# Editing an antibody against a bacterial Hsp90 ATPase activator homologue

The target is a bacterial protein containing an Activator of Hsp90 ATPase homologue 1/2-like C-terminal domain.

Target sequence: MMQADQNFTTTFSVDRTPQEAFQAITDVRGWWSQEVEGVTDQVGGEFDYHYKDVHRCRVRVTELVPGRKVAWRVLENYFDFIDDQAEWKDTEVVFEISEKEGGAEIHFTHVGLVPQYECYDVCTNAWGGYIGGSLRNLINTGTGQPNPKENGNAPEHQHAATVQRAKRSPQATDLAATGSTGV

Starting antibody Fv: VH: QVQLQESGPGLVKPSETLSVTCTVSGGSIGRKRIEWGWIRQPPGKGLEWIGSIFGSGDTYYNPSLKSRVTISVDTSKNQFSLKLSSVTAADTAVYYCARLYGYYDLRDGTSRYSYVRHWGQGTLVTVSS VL: DIQMTQSPSTLSASVGDSVTITCRASQSISNLLAWYQQKPGKAPKLLIYKANILMSGVPSRFSGSGSGTEFTLTISSLQPDDFATYYCQQYLSLPLTFGQGTKLEIK

In silico complex, binder last:
């Protein structure tokens, strides 16, 4: 059985106007990655995102409605940790902005990002950090937490410092106490 | 689609080394963030994770077996292998190779172990004189 | 190590019944739990991950719930194909550990 809405979605409120939220969303370098290349703020614009050698994608801005909506289509994608590289291709990323009590509410949807995908768990947690954390901070304070520029070095990945970083070390920490993964 | 097939001797004498090889098709074992693993099941009993290896060569072993287990990759043959030394009758089991899907934190570059999405068919290895 | 305890060990039921299998973790694992089905002579098959996300091709009569330390697998309107052994597995921390299994038998 398919649920009526299996696409990943998240919603948050900010203390800024819908237009301020709209401008921050289009400033993709301000919340996703400092290394984004291309045009992020014009319909038909295309930009490239990458994170080390783990993730790269190319995105087209398909819709801009000032103070109300930003939409993208994913044109190409590669994830180094999955087998099926077609999962993000032709999906849509949609930001919807509405006015709320002297501020705004942002409703984020990745249309086509569904629980059956190999990448789902990774992608939804990452979006939670970027959308619910970095972007929200950019809107509210003018400062987000995008991925920084790399200095040309491709560092090794590490296992999670908490649960999965019991790297044959006898002092594995108790990650269960964090409870932070309740998404 | 990733497919996994175990191979190796089905009979091993006590005190010797158990060896099983997994041949992978439909995916490349050399991709450094892909996790491969071994799980065993004694006849009529439950499942035990033995260990995992990433395409990078990084390994993680169940502490209960750590002193006796080695998992390795051979990227030229698209295979990974399990060796378990000093076996006893308690090591008689069906041995499964596996593709595990892990969690990566795309903000800090860390990875976690996860669940088994693809299982091999399993091969029984009996430890007997 | 995080211990996983399933109950019951064996469950008898008839076609058309609804059944619930419980899995308990010795400490919180958030929602990082998977369920597997295994038929005799076959490899296990992943049914559910992240406590409640059904794999593609798994019938909707299967459902998972829970977080923290208590989890359930529910099978509504049992079919003949559902009589098998079910295992839970935590993946919060190493070593990865499984429950001891619940055998679902036809009454």
């Amino acid at each position: 059985m398919m649920q009526a809405d299996q696409n990943f979605t998240t919603t948050f409120s900010v203390d800024r106007t819908p237009q301020e939220a709209f401008q921050a969303i289009t400033d993709v370098r301000g919340w996703w990655s400092q290394e984004v290349e291309g045009v992020t703020d014009q319909v038909g614009g295309e930009f490239d995102y990458h994170y080390k050698d783990v993730h790269r994608c190319r995105v087209r801005v398909t819709e801009l409605v000032p103070g109300r909506k930003v939409a993208w289509r994913v044109l190409e994608n590669y994830f180094d940790f999955i087998d099926d590289q077609a999962e993000w291709k032709d999906t849509e990323v949609v930001f919807e902005i509405s006015e709320k009590e002297g501020g705004a509410e942002i409703h984020f949807t990745h249309v086509g990002l569904v629980p059956q995908y190999e990448c789902y768990d990774v992608c939804t947690n990452a979006w939670g950090g970027y959308i619910g954390g970095s972007l929200r901070n950019l809107i509210n304070t003018g400062t987000g937490q995008p991925n920084p520029k790399e200095n040309g070095n491709a560092p090794e990945h590490q296992h999670a410092a908490t649960v999965q970083r019991a790297k044959r070390s006898p002092q594995a920490t108790d990650l269960a106490a964090t409870g932070s993964t309740g998404v | 689609q990733v497919q996994l097939q175990e191979s190796g001797p089905g009979l091993v004498k006590p005190s010797e080394t158990l060896s099983v090889t997994c041949t992978v098709s439909g995916g490349s074992i050399g991709r450094k963030r892909i996790e491969w693993g071994w799980i065993r099941q004694p006849p009529g009993k439950g499942l035990e994770w033995i260990g995992s290896i990433f395409g990078s060569g990084d390994t993680y072993y169940n502490p209960s077996l750590k002193s006796r287990v080695t998992i390795s990759v051979d990227t030229s043959k698209n295979q990974f292998s399990l060796k378990l030394s000093s076996v006893t009758a308690a090591d008689t089991a069906v041995y499964y190779c596996a593709r595990l899907y892990g969690y990566y934190d795309l903000r800090d570059g860390t990875s976690r172990y996860s669940y088994v999405r693809h299982w091999g068919q399993g091969t029984l290895v009996t430890v007997s004189s | 190590d995080i211990q996983m305890t399933q109950s019951p060990s064996t469950l008898s039921a008839s076609v058309g019944d609804s059944v619930t299998i419980t899995c308990r973790a010795s400490q919180s694992i958030s929602n990082l739990l998977a369920w597997y089905q295994q038929k005799p002579g076959k490899a296990p098959k992943l049914l559910i991950y992240k406590a409640n996300i059904l794999m593609s091709g798994v019938p909707s009569r299967f459902s998972g719930s829970g977080s923290g330390t208590e989890f359930t697998l529910t099978i509504s309107s049992l079919q003949p194909d559902d009589f098998a052994t079910y295992y839970c597995q935590q993946y919060l921390s190493l070593p990865l550990t499984f429950g001891q299994g619940t055998k679902l038998e036809i009454k």

The starting site includes the target's D53 and V54, an acidic loop from D80 to D83, the stretch from P115 into a helix at V122, and part of the tail. Every structure and binding outcome here is computed, and none is measured.

Numbering is sequential along each chain. Binder residues are marked VH or VL, and unmarked residues are the target's. Each mutant is made from and compared with the template, the best design so far.

## VH R31S, R99M and S114Y

Q: What follows when CDR-H1 and CDR-H3 each give up an arginine, and CDR-H3 gains a tyrosine?

A: The mutant is expected to be a much weaker binder, and cannot be placed reliably. In the template, VH R31 and VH R99 form salt bridges with D83 and hydrogen-bond to its loop's backbone, while VH S114 has no steady contact. Serine and methionine lack the arginines' charge, a plausible cause.

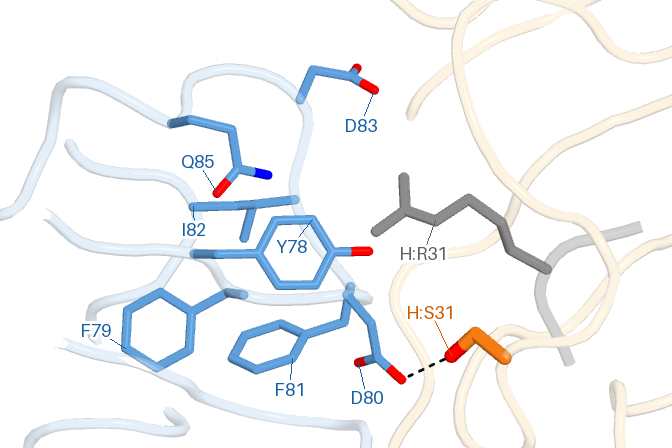
VH R31S near target F79 to D83, with the old side chain gray, the new one orange and target residues blue. These views use one predicted model apiece and draw its polar contacts as dashes; the text counts only contacts that most of the models share.

## VH Y61F, VH Y103H and VL S93T

Q: How do these fairly conservative edits in CDR-H2, CDR-H3 and CDR-L3 fare?

A: Predicted binding is about the same, and the template stays. VH Y103 rests on V122; in a shifted pose, histidine instead hydrogen-bonds to D121 and N125, perhaps an even trade. The other positions make no steady contact before or after.

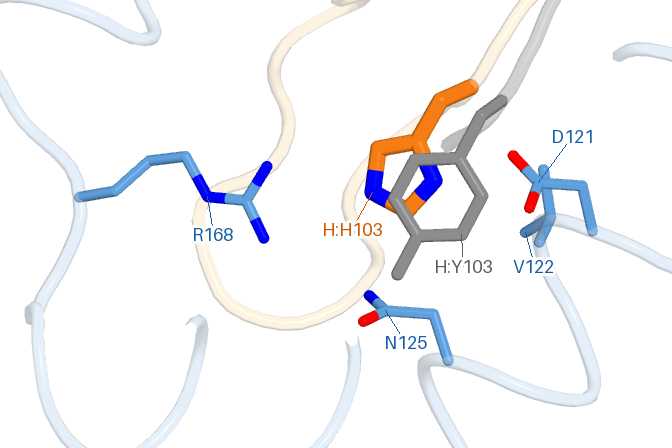
VH Y103H near target D121, V122 and N125.

## VH D105H, VL Q27D and VL L92A

Q: What happens when CDR-H3 loses an acid, CDR-L1 gains one and a CDR-L3 leucine shrinks?

A: We expect a weaker binder, with an uncertain pose. Only VL L92 has steady contacts in the template, against L175 and A176. Alanine offers less hydrophobic surface, though the charge changes could also matter.

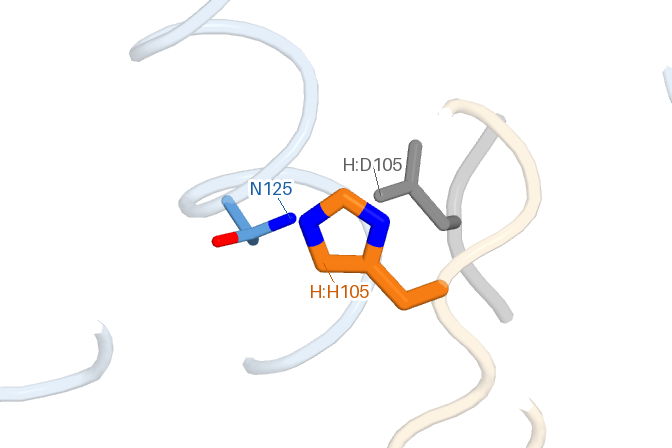
VH D105H near target N125, with the mutant overlaid on the template's pose.

## VH L106F, R107F and R112Y

Q: What do three aromatic rings do in CDR-H3?

A: This mutant is expected to be a stronger binder and becomes the template. VH L106 and VH R107 only graze the target, and VH R112 has no steady partner. After a pose shift, VH F106 lies against V54, H55, F79, F81, V122 and A126, and VH F107 against A126, G129, Y130 and A154. VH Y112 meets A166 and K167. The phenylalanines seem to fill an underused hydrophobic surface, though no edit is tested alone.

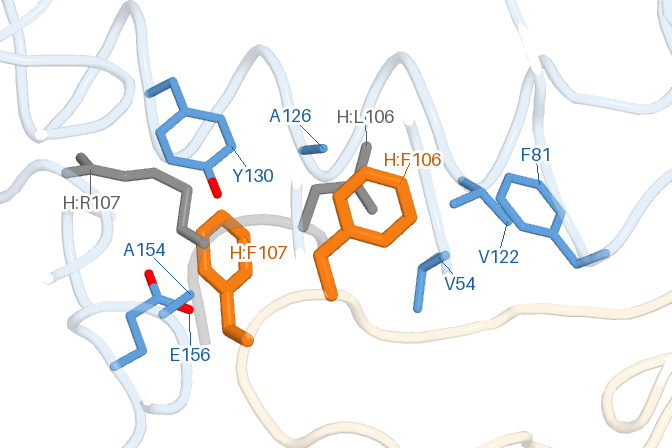
VH L106F and R107F near target V54, F81, V122, A126 and Y130.

## VH D108Y with VL L32G, Y49N and L94M

Q: How does another CDR-H3 ring fare alongside edits in CDR-L1, CDR-L3 and the VL framework?

A: A much weaker binder is expected, and no dependable pose emerges. In the template, VL Y49 hydrogen-bonds to the P115 backbone, which the shorter asparagine may not reach. VH D108 and VL L94 only brush the tail, and VL L32 has no steady contact, so the cause is unclear.

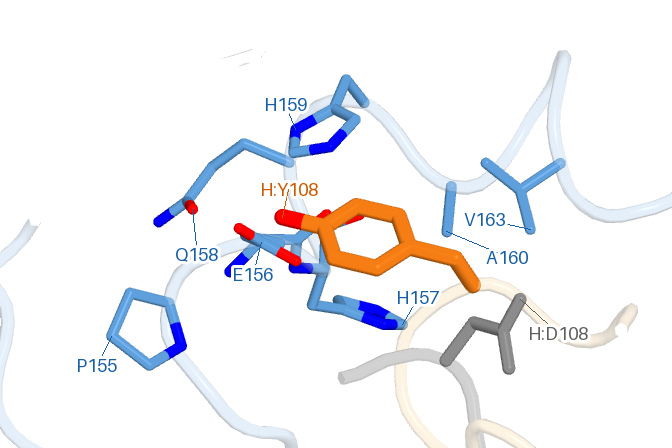
VH D108Y near target P155 to A160, with the mutant overlaid on the template's pose.

## VH Y104N, S111T and R117F with VL L54F

Q: What if CDR-H3 loses one ring, gains another and adds a threonine, while CDR-L2 gains a ring?

A: The prediction is a far weaker binder, without a trustworthy pose. The template's VH Y104 covers V54 and F81, and VH R117 hydrogen-bonds to the Q116 backbone. Asparagine lacks the ring and phenylalanine lacks the hydrogen-bond donors, so both may cost something. VL L54 also bonds to Q116, through its backbone, while VH S111 just grazes K167.

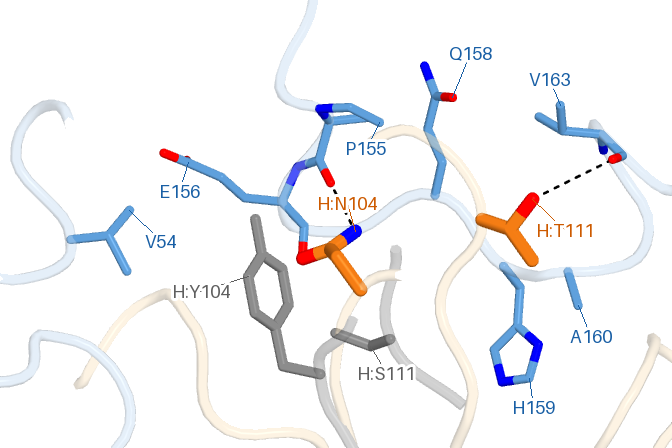
VH Y104N and S111T near target V54 and P155 to V163.

## VH Y101H, Y103F and Y112E

Q: What comes of replacing three CDR-H3 tyrosines?

A: The result is expected to be a stronger binder, and all three edits carry forward. VH Y101 hydrogen-bonds to D83 and E118, whereas histidine bonds to the E118 backbone. VH F103 keeps the tyrosine's contacts with D121, V122 and N125, minus the hydrogen bond to N125. VH E112 leaves A166 and K167 and sits near D121, a like charge.

These contacts hardly explain the gain. It may come from the shifted pose, in which VH R99 pairs with E118 and VH Y60 and VH Y104 bond to the tail's backbone.

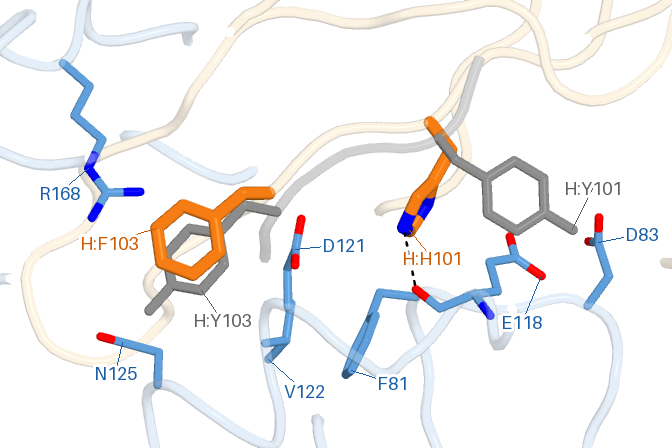
VH Y103F and Y101H near target D83, E118, D121, V122 and N125.

## VH D58A, F103W and F106E

Q: What if CDR-H2 loses an acid, while one CDR-H3 ring grows and another becomes glutamate?

A: This is expected to be a weaker binder. VH E106 gives up the phenylalanine's contacts with V54 and V122 and lies near D53, which probably repels it. In the shifted pose, VH W103 keeps V122 but loses D121 and N125. VH position 58 has no steady contact either way.

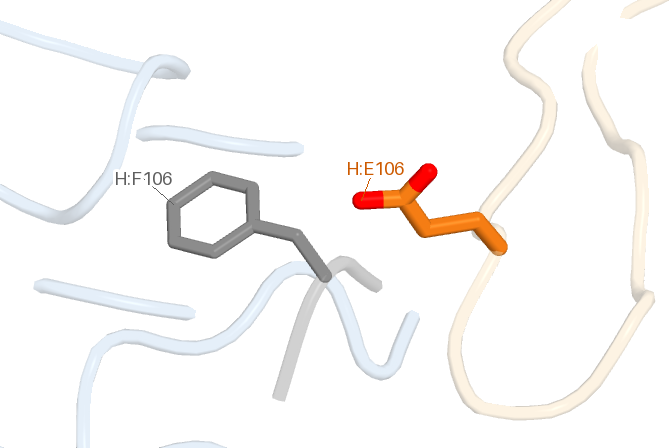
VH F106E, with the template overlaid on the new pose and no target residue close enough to draw.

## VH R33V, VH Y60F and VL L32M

Q: How does valine in CDR-H1 fare, with milder edits in CDR-H2 and CDR-L1?

A: Expect a much weaker binder. VH R33 forms salt bridges with D53 and D80 and leans on V54 and F81; valine keeps only F81. VH F60 loses the tyrosine's hydrogen bond to the R165 backbone, and VL M32 merely brushes R168. The lost salt bridges are the likeliest cause.

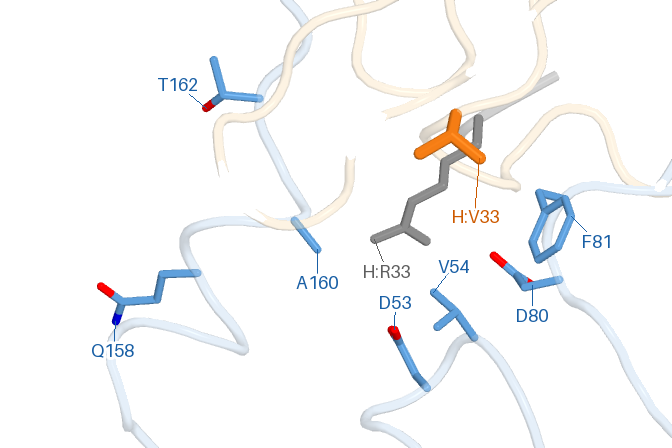
VH R33V near target D53, V54, D80 and F81.

## VH K32Q, F107P and S111T

Q: What happens when CDR-H1 loses a lysine and CDR-H3 takes proline and threonine?

A: The mutant is predicted to be a weaker binder. VH Q32 loses the salt bridge to D53, VH P107 leaves A126 and Y130, and VH T111 drops the serine's bonds to the A166 and R168 backbone. The pose shifts, and the cost may be shared.

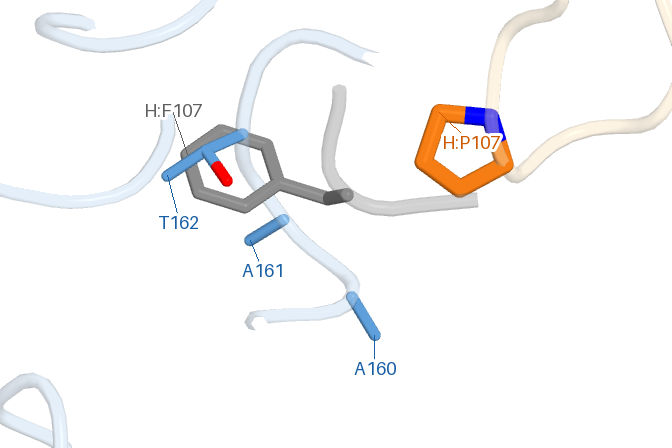
VH F107P near target A160 to T162, with the template overlaid on the new pose.

## VH D108N and S114R with VL S30R and S56G

Q: What does extra positive charge in CDR-H3 and CDR-L1 do, alongside glycine in CDR-L2?

A: A weaker binder is expected. Neither new arginine finds a steady partner, nor does VH N108. VH R114 loses the serine's hydrogen bond to R165, and VL G56 keeps little of the contact with Q116. As the pose shifts, other bonds to the tail disappear. Added charge without a partner seems to offer little.

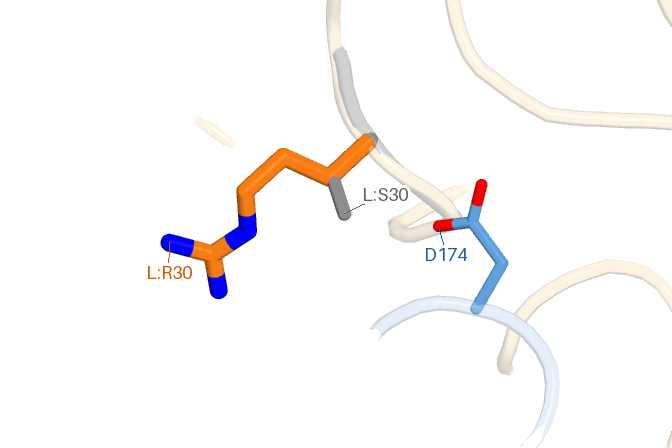
VL S30R near target D174, with the template overlaid on the new pose.

## VH E35A, F107R and E112K

Q: What if CDR-H1 loses a glutamate and CDR-H3 gains two basic residues?

A: Expected binding is essentially unchanged, so the template stays. VH A35 loses the salt bridge to R165, and VH R107 loses the ring's contacts with A126 and Y130. However, VH K112 removes the like-charge pairing with D121, and the shifted pose adds contacts with Y78, D80 and E118. Gains and losses may cancel.

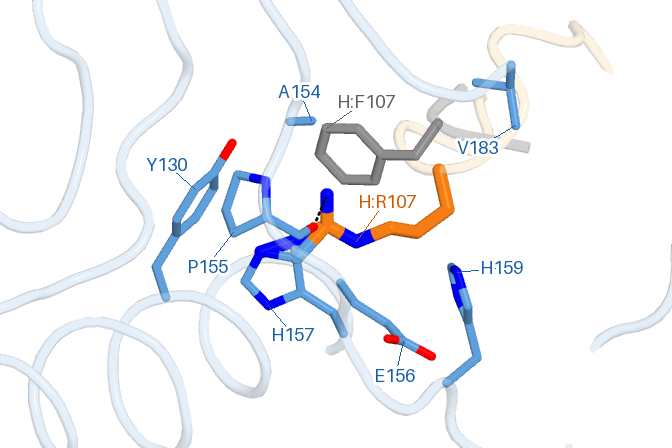
VH F107R near target Y130 and A154 to H157.

## VH K32S, L100P, E112Y and Y113P

Q: How do two prolines and a restored tyrosine in CDR-H3 fare, with serine in CDR-H1?

A: We expect a stronger binder, and this mutant becomes the template. VH Y112 replaces the acid near D121, lies along R165 to K167 and bonds to R168 through its backbone. VH P113 trades R165 and K167 for R168, which in the shifted pose also meets VH E35, VH F54 and VH Y60.

VH P100, like the leucine, has no steady contact, but the prolines may stiffen the loop. VH S32 loses the salt bridge to D53, so that bridge appears dispensable.

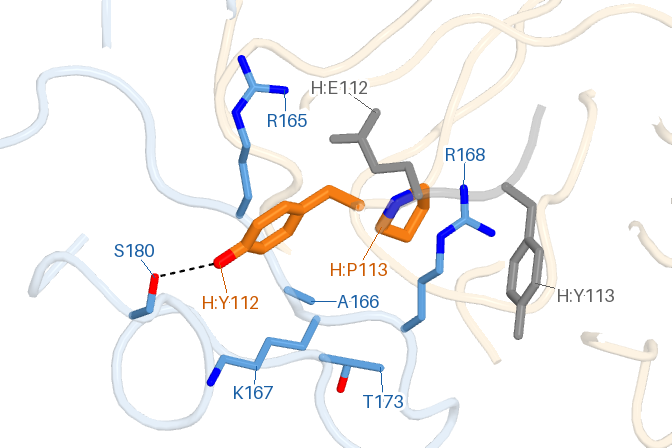
VH E112Y and Y113P near target R165 to R168.

## VH R33Y, D58S and F103A

Q: What if CDR-H1 gains a ring, CDR-H3 loses one and CDR-H2 drops an acid?

A: This mutant is expected to be a weaker binder. VH Y33 still meets V54, D80 and F81 but cannot form the arginine's salt bridges. VH A103 only grazes V122, where phenylalanine also reaches D121, N125 and R165. Either loss could matter, and the pose shifts too. VH position 58 still has no steady contact.

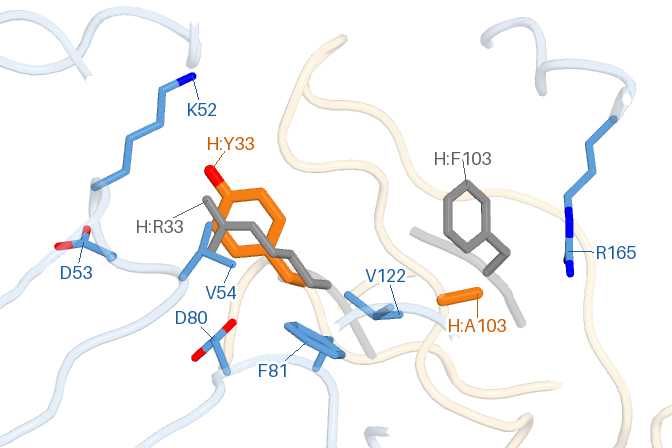
VH R33Y and F103A near target D53, D80, F81 and V122.

## VH F107V and Y112Q with VL I53L and L94Q

Q: What follows when two CDR-H3 rings go, alongside edits in CDR-L2 and CDR-L3?

A: A far weaker binder is predicted, with no reliable pose. In the template, VH F107 covers A126, G129, Y130 and H157, and VH Y112 follows the tail. VL I53 meets P115, and VL L94 meets R168. Each ring has been replaced before without a net loss, so the combination or the VL edits may be responsible.

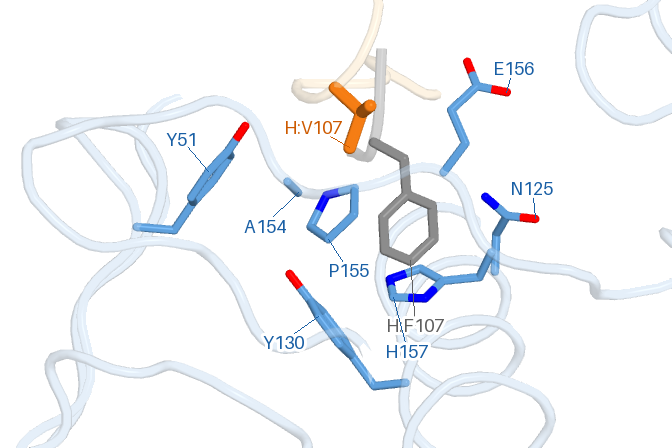
VH F107V near target Y130 and A154 to H157, with the mutant overlaid on the template's pose.

## What the target wants

The best design carries VH K32S, L100P, Y101H, Y103F, L106F, R107F, R112Y and Y113P, with VL unchanged. It is expected to be a much stronger binder than the start, and its modelled interface is confident.

Final sequence: VH: QVQLQESGPGLVKPSETLSVTCTVSGGSIGRSRIEWGWIRQPPGKGLEWIGSIFGSGDTYYNPSLKSRVTISVDTSKNQFSLKLSSVTAADTAVYYCARPHGFYDFFDGTSYPSYVRHWGQGTLVTVSS VL: DIQMTQSPSTLSASVGDSVTITCRASQSISNLLAWYQQKPGKAPKLLIYKANILMSGVPSRFSGSGSGTEFTLTISSLQPDDFATYYCQQYLSLPLTFGQGTKLEIK

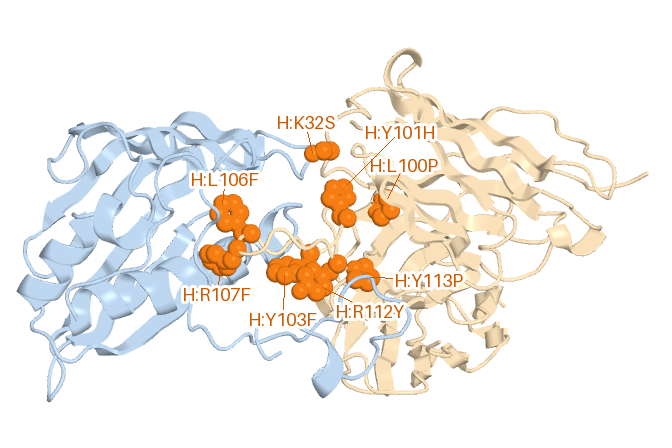
The final complex, with the target pale blue, the binder pale orange and side chains that differ from the start as orange spheres.

Because edits always come in groups, preferences at single positions are inferences. The predictions favor arginines at VH 31, 33 and 99, facing D53, D80 and D83. They favor aromatic rings at VH 103, 104, 106 and 107, over the surface formed by V54, F81, V122, A126 and Y130, although VH 107 can tolerate arginine alongside other edits.

Around P115 to D121, they favor keeping the hydrogen bonds of VH H101, VH R117 and VL Y49 and the salt bridge of VL K50. The tail from R165 to R168 is held by VH E35, VH Y112, VH P113 and VL leucines, but its contacts vary between poses and deserve more caution.

The predictions argue against removing the arginines that face the acidic patch, putting an acid at VH 106, using alanine or tryptophan at VH 103, or introducing threonine at VH 111.